# Reading a nanobody interface, mutation by mutation

The target is an LprI-like N-terminal domain-containing protein from Paracoccaceae, annotated as lysozyme inhibitor LprI-like.

Target sequence: MSEEDGGETTLGMSMCNNAEAEYWDKLLNEEYRETMVWAKASDQDDQEYFPGFANRANALRDAQRAWIAFRDAECALDYAVWGAGSMRHIAGTGCIMTLTAERTIQLRQKRGFFE

Starting nanobody, numbered sequentially along the chain shown: QVQLVESGGGLVQAGDSLRLSCAASGRTSSIAVMAWFRQAPGKEREFVAAITLEGGSTYYADSVRGRFTISKDNAKNTVNLRMNSLKSEDTAIYYCAAVDMYDEDSLGEPDLYHYWGQGTQVTVSS

In silico complex, binder last:
Amino acid sequence: MSEEDGGETTLGMSMCNNAEAEYWDKLLNEEYRETMVWAKASDQDDQEYFPGFANRANALRDAQRAWIAFRDAECALDYAVWGAGSMRHIAGTGCIMTLTAERTIQLRQKRGFFE
Amino acid sequence: QVQLVESGGGLVQAGDSLRLSCAASGRTSSIAVMAWFRQAPGKEREFVAAITLEGGSTYYADSVRGRFTISKDNAKNTVNLRMNSLKSEDTAIYYCAAVDMYDEDSLGEPDLYHYWGQGTQVTVSS
């Protein structure tokens, strides 16, 4: 089958979005690990006198697991909005890039607020 | 939007070796860890081994340490499990799993992993 209308331009934009998403994937992984270190240390600080409040690491794991599922579903929705149109690839990859960058900043802000 | 496909399972004799492969496709650049789990009939899925795709750090269940080796081929987006000195207790369906983000304390927990393959049967006869 031949490429859809705007295939070369659409492919180029999709490749740029994917490359940027890869960059943010690395930063998000780094930030998640650093935020987990902070969460575990903060939980340990609360263990003796406030053990019922030492749940930051578990909450972070649960939140990130839910975020991954949300990202995949939301970006599938952005892709689906275009039906068979060539823009679907740009919308889907752009969604992944944007959500990943935003999540990185959100996690950094959570840790940074307390440091 | 990651698909995982396992291959290499089969029937072998106790003491033999077998190599499983897991091929990842789709949005594979986000994957941070790939792992193997196994499930014997009537039992819960249990951790076998994991490898980080950046850095190549490896982790093993005590029951397979020294006998199984996990390795990666980044060019092909595949992870392999070389299983030596197989025992009847190793009989199970072996599942490939992957996740975008991890912490080292949770690598052995199935709930960490977001993407799963359909499994490949390994049967070790004595």
């Amino acid at each position: 089958m031949s490429e859809e209308d705007g295939g070369e331009t659409t492919l180029g934009m999709s490749m740029c979005n994917n490359a940027e998403a890869e960059y943010w994937d690395k930063l998000l992984n780094e930030e998640y690990r650093e935020t987990m270190v902070w969460a575990k240390a903060s939980d340990q600080d609360d263990q003796e006198y406030f053990p019922g409040f030492a749940n930051r690491a578990n909450a972070l794991r649960d939140a990130q697991r839910a975020w991954i599922a949300f990202r995949d579903a939301e970006c599938a929705l952005d892709y689906a909005v275009w039906g068979a149109g060539s823009m679907r690839h740009i919308a889907g990859t752009g969604c992944i890039m944007t959500l990943t960058a935003e999540r990185t900043i959100q996690l950094r802000q959570k840790r940074g607020f307390f440091e | 939007q990651v698909q995982l496909v396992e291959s290499g399972g089969g029937l072998v004799q106790a003491g033999d070796s077998l190599r499983l492969s897991c091929a990842a496709s789709g949005r594979t650049s986000s994957i941070a860890v790939m792992a193997w789990f196994r499930q014997a009939p009537g039992k819960e899925r249990e951790f076998v081994a994991a490898i980080t795709l950046e850095g190549g750090s490896t982790y093993y269940a005590d029951s397979v340490r020294g006998r199984f080796t996990i390795s990666k081929d980044n060019a092909k987006n595949t992870v392999n499990l070389r299983m030596n000195s197989l025992k009847s207790e190793d009989t199970a369906i072996y599942y490939c799993a992957a996740v975008d983000m991890y912490d080292e304390d949770s690598l052995g927990e199935p709930d960490l992993y977001h993407y799963w393959g359909q499994g490949t049967q390994v049967t070790v006869s004595s």

Every structure here is modelled, and every change in binding is a computer's estimate from those modelled interfaces, not a measurement.

## Serine 30 to threonine, aspartate 103 to glutamate, aspartate 105 to leucine

This candidate changes one residue in the binder's first loop, CDR1, and two in its third, CDR3. Ser30 only grazes the target's Asp25 and Asn29. Asp103 sits against Met36 and forms salt bridges with Lys40 and Arg61, while Asp105 forms another with Lys40.

In silico, the three mutations together should lower affinity for the target by a wide margin, so the starting design remains the best design so far. The model can't place any of the new side chains with confidence. One likely factor is that leucine has no charge to offer Lys40, but the trio can't be pulled apart.

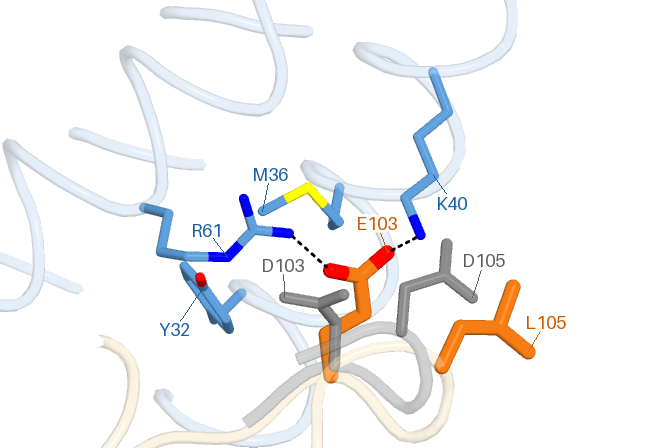
Aspartate 103 to glutamate and aspartate 105 to leucine, old side chains in gray and new ones in orange, with the target's Tyr32, Met36, Lys40 and Arg61 in blue. Here and below, any dashes link polar atoms that lie close in one sampled model; the text counts only contacts that most of the models share.

## Serine 29 to threonine, aspartate 111 to tyrosine, tyrosine 115 to arginine

In CDR1, Ser29 rests on the target's Glu22. In CDR3, Asp111 hydrogen-bonds to Arg65 through its backbone, and Tyr115 hydrogen-bonds to Arg71 and Asp72.

With these mutations, this binder is predicted to grip the target about the same, and they are not carried forward. Thr29 still rests on Glu22. Tyr111 keeps the backbone hydrogen bond and lays its side chain on Arg65. Arg115 gains a salt bridge with Asp72 but brings its positive charge close to Arg71, and nearby His114 loses its contact with Ala69. Attraction and repulsion at position 115 may roughly cancel.

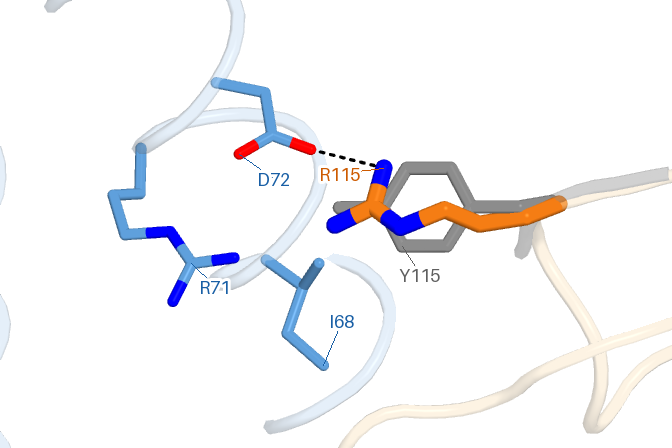
Tyrosine 115 to arginine, with the target's Ile68, Arg71 and Asp72.

## Serine 30 to lysine, tyrosine 102 to tryptophan, aspartate 111 to tyrosine

Ser30 is again the residue that grazes Asp25 and Asn29. Tyr102, in CDR3, has only slight contact with Tyr32 and Arg33 of the target. Asp111 offers its backbone hydrogen bond to Arg65.

Given these three mutations, the model would expect binding that is improved, and this candidate becomes the best design so far. Lys30 now packs against Asp25, forms a salt bridge with Asp72, and makes backbone hydrogen bonds to Asp25 and Asn29, despite sitting near the like-charged Arg71. Trp102 lies on Arg33, and Tyr111 covers Arg65 as before. Around them, Asp100 trades a backbone hydrogen bond to Asn29 for contact with Ile68, Met101 leaves Leu28 and Asn29 for Arg65, and Asp103 gains a hydrogen bond to Tyr32. A positive charge facing two aspartates probably helps, though the gain belongs to the set.

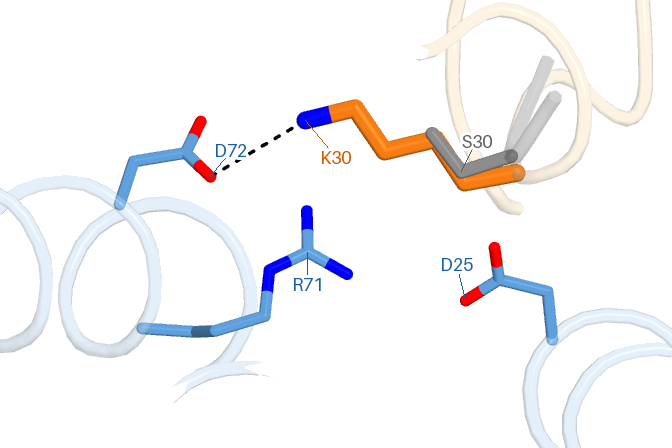
Serine 30 to lysine, with the target's Asp25, Arg71 and Asp72.

## Arginine 27 to asparagine, methionine 101 to alanine, histidine 114 to tyrosine

Arg27, in CDR1, pairs its charge with the target's Asp25 and lies against Ile96. Met101, in CDR3, nestles among Tyr32, Arg61, Gln64, Arg65 and Ile68. His114 hydrogen-bonds to the backbone of Arg65 and also touches the side chains of Arg65 and Ile68.

With this trio, the association of the binder with the target seems, by the model's estimate, to deteriorate badly. The best design so far is unchanged. None of the three replacements settles into a reliable position. Asparagine can't replace arginine's charge, and alanine is much smaller than methionine; either loss could contribute.

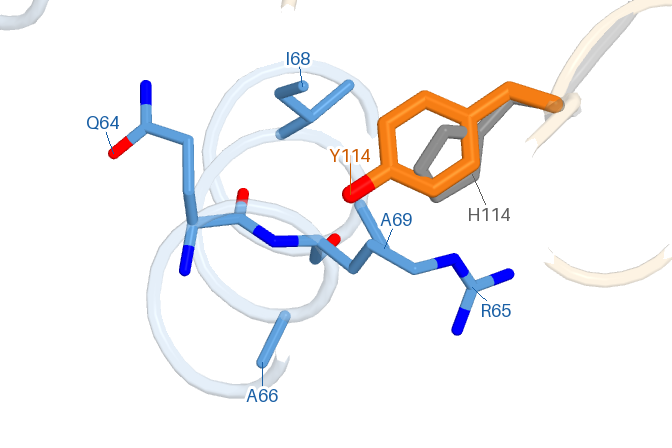
Histidine 114 to tyrosine, the variant laid onto the earlier design's pose, with the target's Gln64, Arg65, Ala66, Ile68 and Ala69.

## Aspartate 100 to glutamate

Asp100, in CDR3, touches the target's Ile68 and forms a salt bridge with Arg71. Glutamate carries the same charge on a longer side chain.

Following this single mutation, the complex with the target is predicted to be about equally stable, and aspartate stays in the best design so far. Glu100 keeps both contacts but comes near the negative Asp25 and Asp72. Lys30 loses its salt bridge with Asp72, and Met101 gives up Arg65 and Ile68 for Leu28. In partial compensation, Asp103 gains contact with Met36 and a salt bridge with Lys40. The preserved charge pair with Arg71 may explain why so little changes overall.

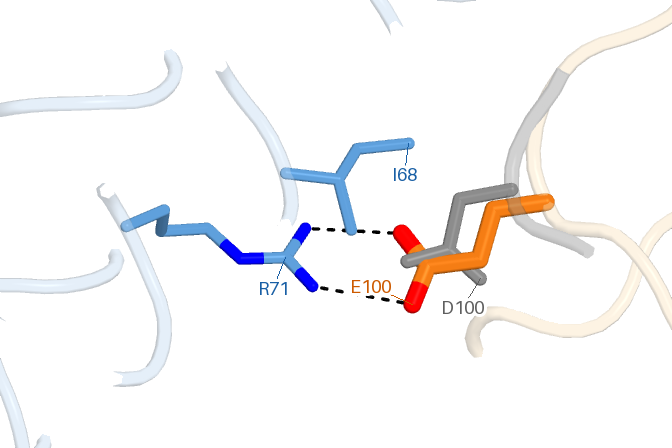
Aspartate 100 to glutamate, with the target's Ile68 and Arg71.

## Serine 29 to arginine

In the best design so far, Ser29 touches Glu22 and hydrogen-bonds to Asp25. Both target residues are acidic, so arginine looks attractive on charge alone.

In silico, serine 29 to arginine should lower affinity for the target, and serine is retained. The model finds no dependable position for the new side chain. Since the charge should suit its surroundings, arginine's much greater size is a plausible problem.

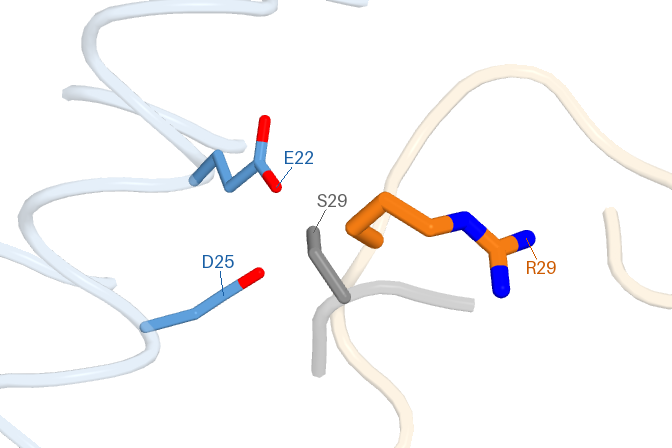
Serine 29 to arginine, with the target's Glu22 and Asp25.

## Serine 29 to arginine, methionine 101 to isoleucine, tyrosine 111 to tryptophan

Ser29 has the same two acidic partners. Met101 again sits among Tyr32, Arg61, Gln64, Arg65 and Ile68, and Tyr111 combines its backbone hydrogen bond to Arg65 with side-chain contact.

With these mutations, this binder is predicted to grip the target much worse, and none is kept. All three new side chains are left without a trustworthy placement. Arginine 29 was already unfavorable by itself, so it probably contributes here; what isoleucine and tryptophan add can't be separated.

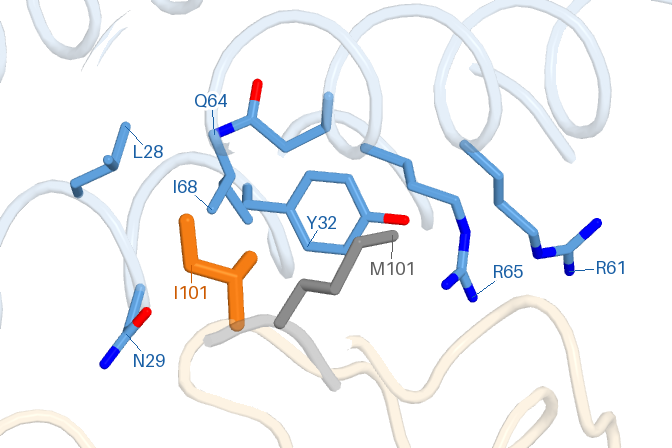
Methionine 101 to isoleucine, with the target's Leu28, Asn29, Tyr32, Arg61, Gln64, Arg65 and Ile68.

## Proline 110 to alanine

Pro110 lies in CDR3 but has no lasting contact with the target. Any effect of changing it would have to be indirect.

Given proline 110 to alanine, the model would expect binding that is improved, and alanine enters the best design so far. Ala110 doesn't touch the target either. The visible change is at Asp103, which gives up its hydrogen bond to Tyr32, moves against Met36 and Lys40, and adds a salt bridge with Lys40. That extra charge pairing may account for some of the gain, but the contacts don't show how position 110 brings it about.

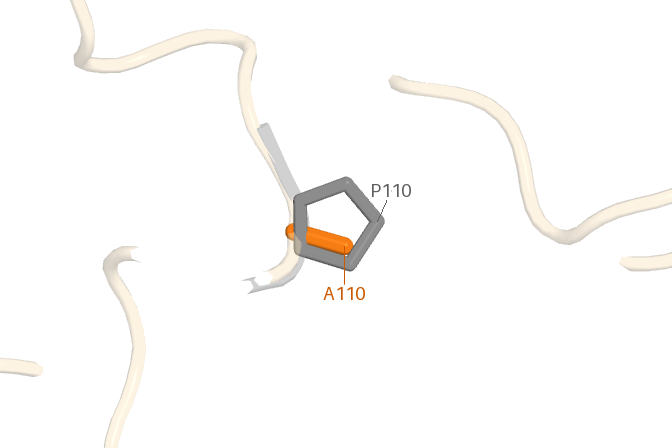
Proline 110 to alanine, with no target residue close enough to be drawn.

## Aspartate 100 to glutamate, now beside alanine 110

The same substitution returns on the updated design. Asp100 still touches Ile68 and pairs with Arg71.

With aspartate 100 to glutamate, the association of this binder with the target seems, in the model, to deteriorate strongly, so aspartate stays. Glu100 again keeps both contacts and again approaches Asp25 and Asp72, while Met101 picks up Leu28. This time the losses fall in CDR1: Arg27 loses its salt bridge with Asp25 and its contact with Ile96, and Ser29 loses its hydrogen bond to Asp25. Crowding of negative charge was also present in the earlier, neutral result, so it can't be the whole story; the lost CDR1 contacts are the more likely difference.

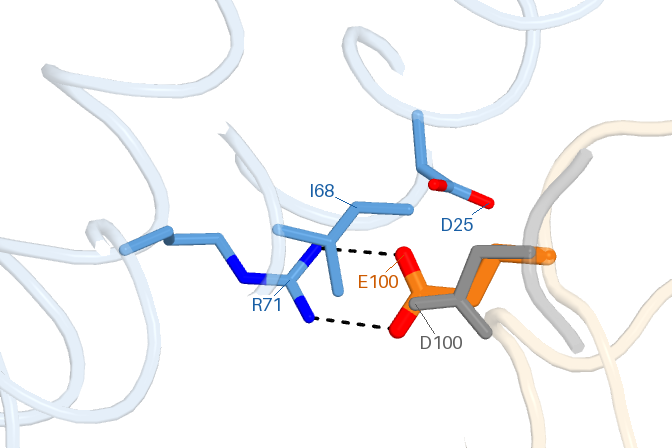
Aspartate 100 to glutamate in the alanine 110 design, with the target's Asp25, Ile68 and Arg71.

## Aspartate 103 to asparagine

Asp103 now touches Met36 and Lys40 and forms salt bridges with Lys40 and Arg61. Asparagine is nearly the same size but carries no charge, which makes this a clean test.

Following this mutation, the complex with the target is predicted to be far less stable, and aspartate is kept. Asn103 has no pose the model trusts. The likely reason is the missing negative charge between two positive target residues.

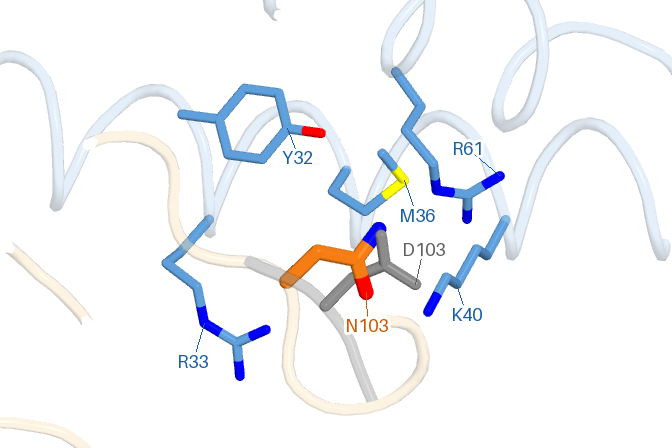
Aspartate 103 to asparagine, the variant laid onto the earlier design's pose, with the target's Tyr32, Arg33, Met36, Lys40 and Arg61.

## Glutamate 54 to aspartate

Glu54 belongs to the binder's second loop, CDR2, and makes no steady contact with the target.

In silico, glutamate 54 to aspartate should not noticeably alter affinity for the target, and it is not adopted. Asp54 comes near the target's Glu30, a like charge, and His114 loses its hydrogen bond to the backbone of Arg65 and its packing there. With the charge unchanged at a position that had no firm contact, a small effect is reasonable, though the contacts don't explain why the loss at His114 costs so little.

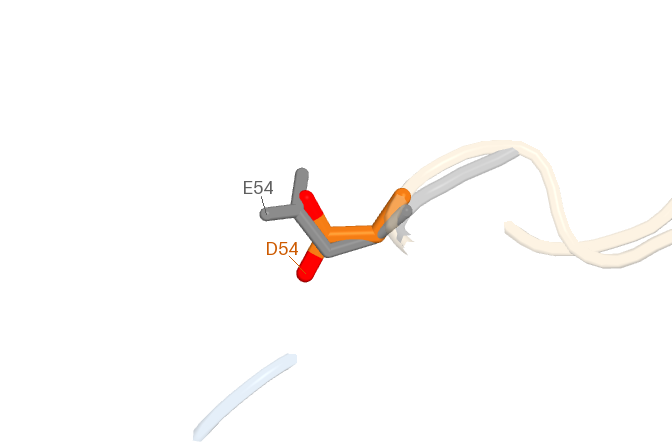
Glutamate 54 to aspartate, with no target residue close enough to be drawn.

## Serine 29 to arginine, now beside alanine 110

Ser29 still touches Glu22 and hydrogen-bonds to Asp25 in the updated design.

With arginine here, this binder is predicted to grip the target much worse, and serine stays once more. As before, the arginine can't be placed with confidence. The repeat fits the earlier inference that bulk outweighs a favorable charge.

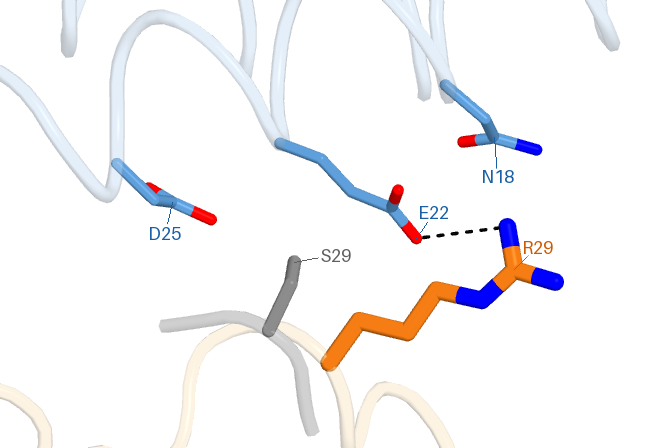
Serine 29 to arginine in the alanine 110 design, with the target's Asn18, Glu22 and Asp25.

## Glutamate 104 to arginine, aspartate 105 to leucine, serine 106 to aspartate

These neighbors in CDR3 all face basic target residues. Glu104 pairs with Arg33, Asp105 pairs with Lys40, and Ser106 hydrogen-bonds to Arg61 and packs against it.

Given the three mutations, the model would expect binding that is greatly diminished, and the best design so far stands. No new side chain has a dependable pose. Arginine 104 would set positive against positive at Arg33, and leucine 105 removes a negative charge. Either could do harm, and the added charge of aspartate 106 doesn't rescue the set.

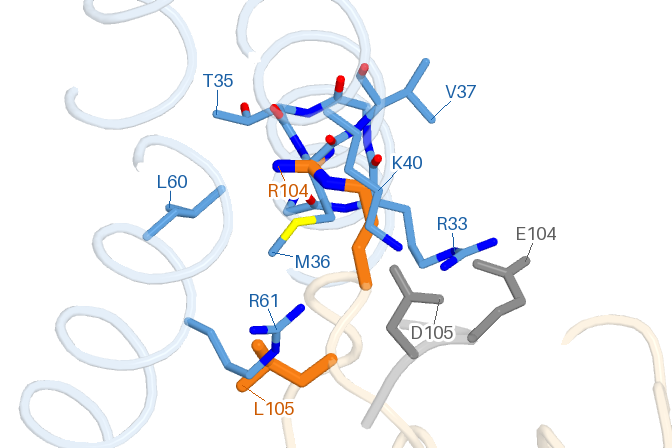
Glutamate 104 to arginine and aspartate 105 to leucine, the variant laid onto the earlier design's pose, with the target's Arg33, Met36, Lys40 and Arg61 among the residues drawn.

## Lysine 30 to arginine, aspartate 105 to leucine, leucine 112 to proline

Lys30 packs against Asp25, hydrogen-bonds to Asn29 through its backbone, and forms a salt bridge with Asp72, with Arg71 uncomfortably near. Asp105 pairs with Lys40, and Leu112 in CDR3 rests on Arg65.

With these changes, the association of this binder with the target seems, by prediction, to deteriorate sharply. Nothing is carried forward, and the model has no confident placement for any of the three. Arginine 30 preserves the positive charge, whereas leucine 105 again abandons Lys40, a likely but unproven contributor.

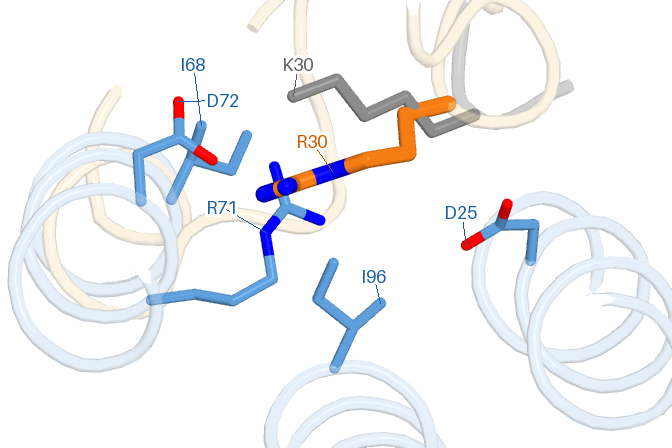
Lysine 30 to arginine, the variant laid onto the earlier design's pose, with the target's Asp25, Ile68, Arg71, Asp72 and Ile96.

## Serine 106 to tyrosine

Ser106 makes a hydrogen bond to Arg61 and packs on it. Tyrosine also has a hydroxyl group, but on a far larger side chain.

Following serine 106 to tyrosine, the complex with the target is predicted to be less stable, and serine remains. Tyr106 still lies against Arg61 but loses the hydrogen bond. Its neighbors suffer too: Asp103 no longer packs on Lys40, Glu104 loses its salt bridge with Arg33, and Leu112 leaves Arg65. The larger side chain may be disturbing this stretch of the loop.

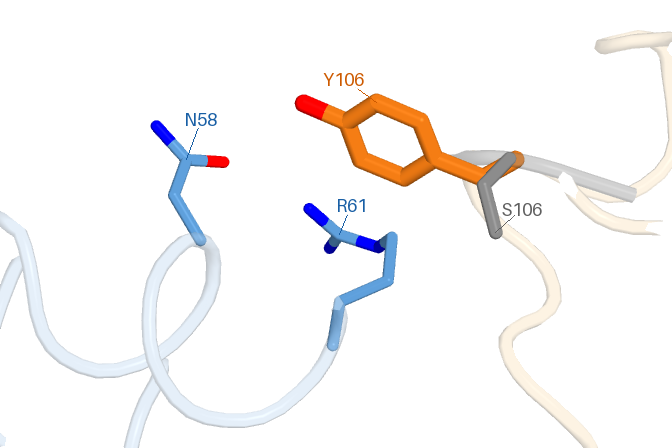
Serine 106 to tyrosine, with the target's Asn58 and Arg61.

## Isoleucine 31 to leucine

Ile31, in CDR1, has only a marginal contact with the target's Asn29. Leucine is the same size and equally greasy, differing only in where the side chain branches.

In silico, isoleucine 31 to leucine should raise affinity for the target, and it joins the best design so far. Yet Leu31 makes the same marginal contact, and nothing else in the interface visibly shifts. The contacts don't explain this gain.

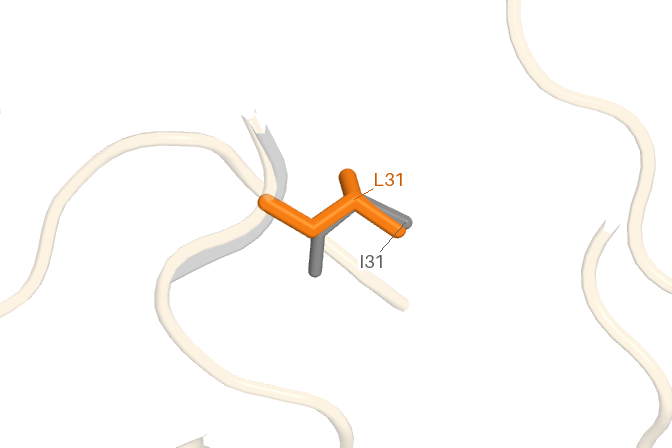
Isoleucine 31 to leucine, with no target residue close enough to be drawn.

## Leucine 53 to serine, aspartate 100 to glutamate, tyrosine 111 to glycine

Leu53, in CDR2, has no steady contact with the target. Asp100 touches Ile68 and pairs with Arg71, and Tyr111 packs on Arg65.

With the three mutations, this binder is predicted to grip the target much worse, and the best design so far is unchanged. Ser53 remains without contact, and Glu100 keeps both of its partners. Gly111 has only a backbone hydrogen bond to Arg65. Met101 gains Leu28, but Arg27 leaves Ile96 and Ser29 loses its hydrogen bond to Asp25. Glycine has no side chain to cover Arg65, which may be part of the cost.

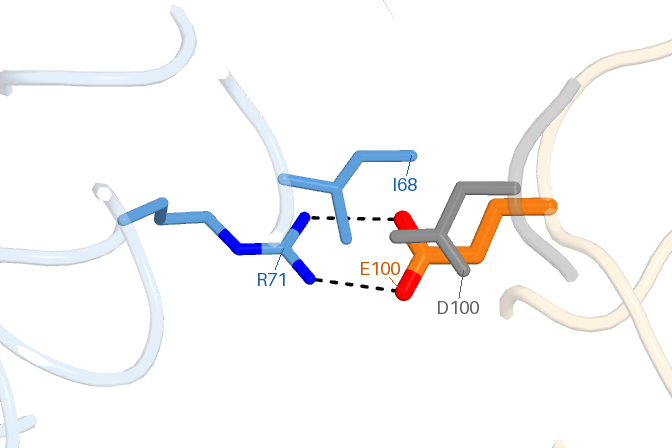
Aspartate 100 to glutamate, with the target's Ile68 and Arg71.

## Glutamate 54 to aspartate, serine 106 to threonine, tyrosine 111 to glycine

Glu54 now sits near the like-charged Glu30 of the target. Ser106 hydrogen-bonds to Arg61 and packs on it, and Tyr111 covers Arg65.

Given this combination, the model would expect binding that is much diminished, and it is set aside. Asp54 moves out of contact, Thr106 keeps its packing but not its hydrogen bond, Gly111 scarcely meets Arg65, and Leu112 loses Arg65 as well. Weaker coverage of Arg65 is a plausible reason, though the mutations aren't isolated.

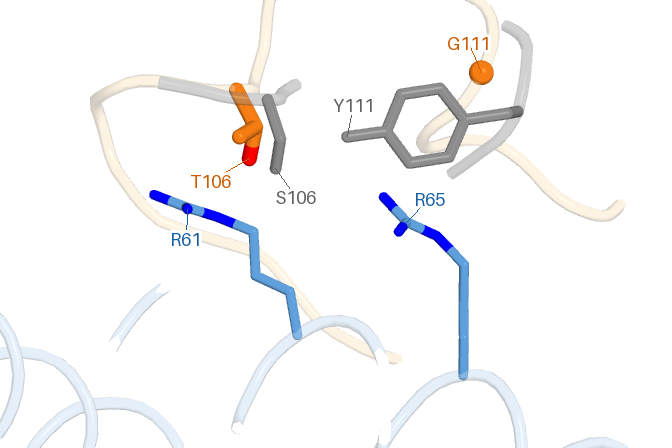
Serine 106 to threonine and tyrosine 111 to glycine, with the target's Arg61 and Arg65.

## The overall best

The best candidate overall is the one completed by leucine 31. It also carries lysine 30, tryptophan 102, alanine 110 and tyrosine 111, and it is predicted to bind far better than the starting design.

Final sequence: QVQLVESGGGLVQAGDSLRLSCAASGRTSKLAVMAWFRQAPGKEREFVAAITLEGGSTYYADSVRGRFTISKDNAKNTVNLRMNSLKSEDTAIYYCAAVDMWDEDSLGEAYLYHYWGQGTQVTVSS

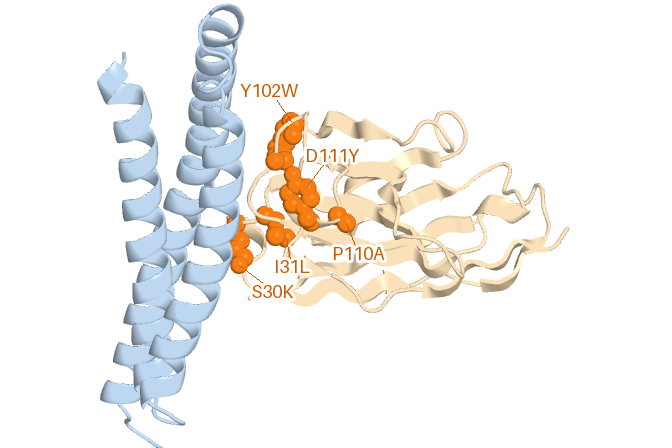
The whole final complex, target in pale blue and binder in pale orange, with the side chains that differ from the start as orange spheres.

## What this target wants from a binder

The predictions favor a binder that matches the target's charges closely. In CDR3, negative side chains suit its basic residues: Asp100 faces Arg71, Asp103 faces Lys40 and Arg61, Glu104 faces Arg33, and Asp105 faces Lys40. Position 103 gives the clearest lesson, since removing its charge alone is predicted to be very costly. Leucine at 105 appears only in poor combinations, so its own cost is unproven. At 100, keep aspartate: glutamate preserves the charge, but its predicted effect ranges from neutral to strongly harmful.

In CDR1, positive charge suits the acidic side of the site, with Arg27 facing Asp25 and Lys30 reaching Asp25 and Asp72. Charge isn't enough by itself, though. Position 29 favors a small polar residue, and arginine there is predicted to hurt each time it is tried alone. Position 106 also favors small serine over bulky tyrosine.

Between these charged contacts, Met101 fills a mixed pocket, and Tyr111 covers Arg65. Replacing either coincides with large predicted losses, but only alongside other mutations, so caution is warranted rather than certainty. Finally, alanine 110 and leucine 31 are predicted to help without firm contacts of their own, a reminder that the contacts alone don't reveal every useful position.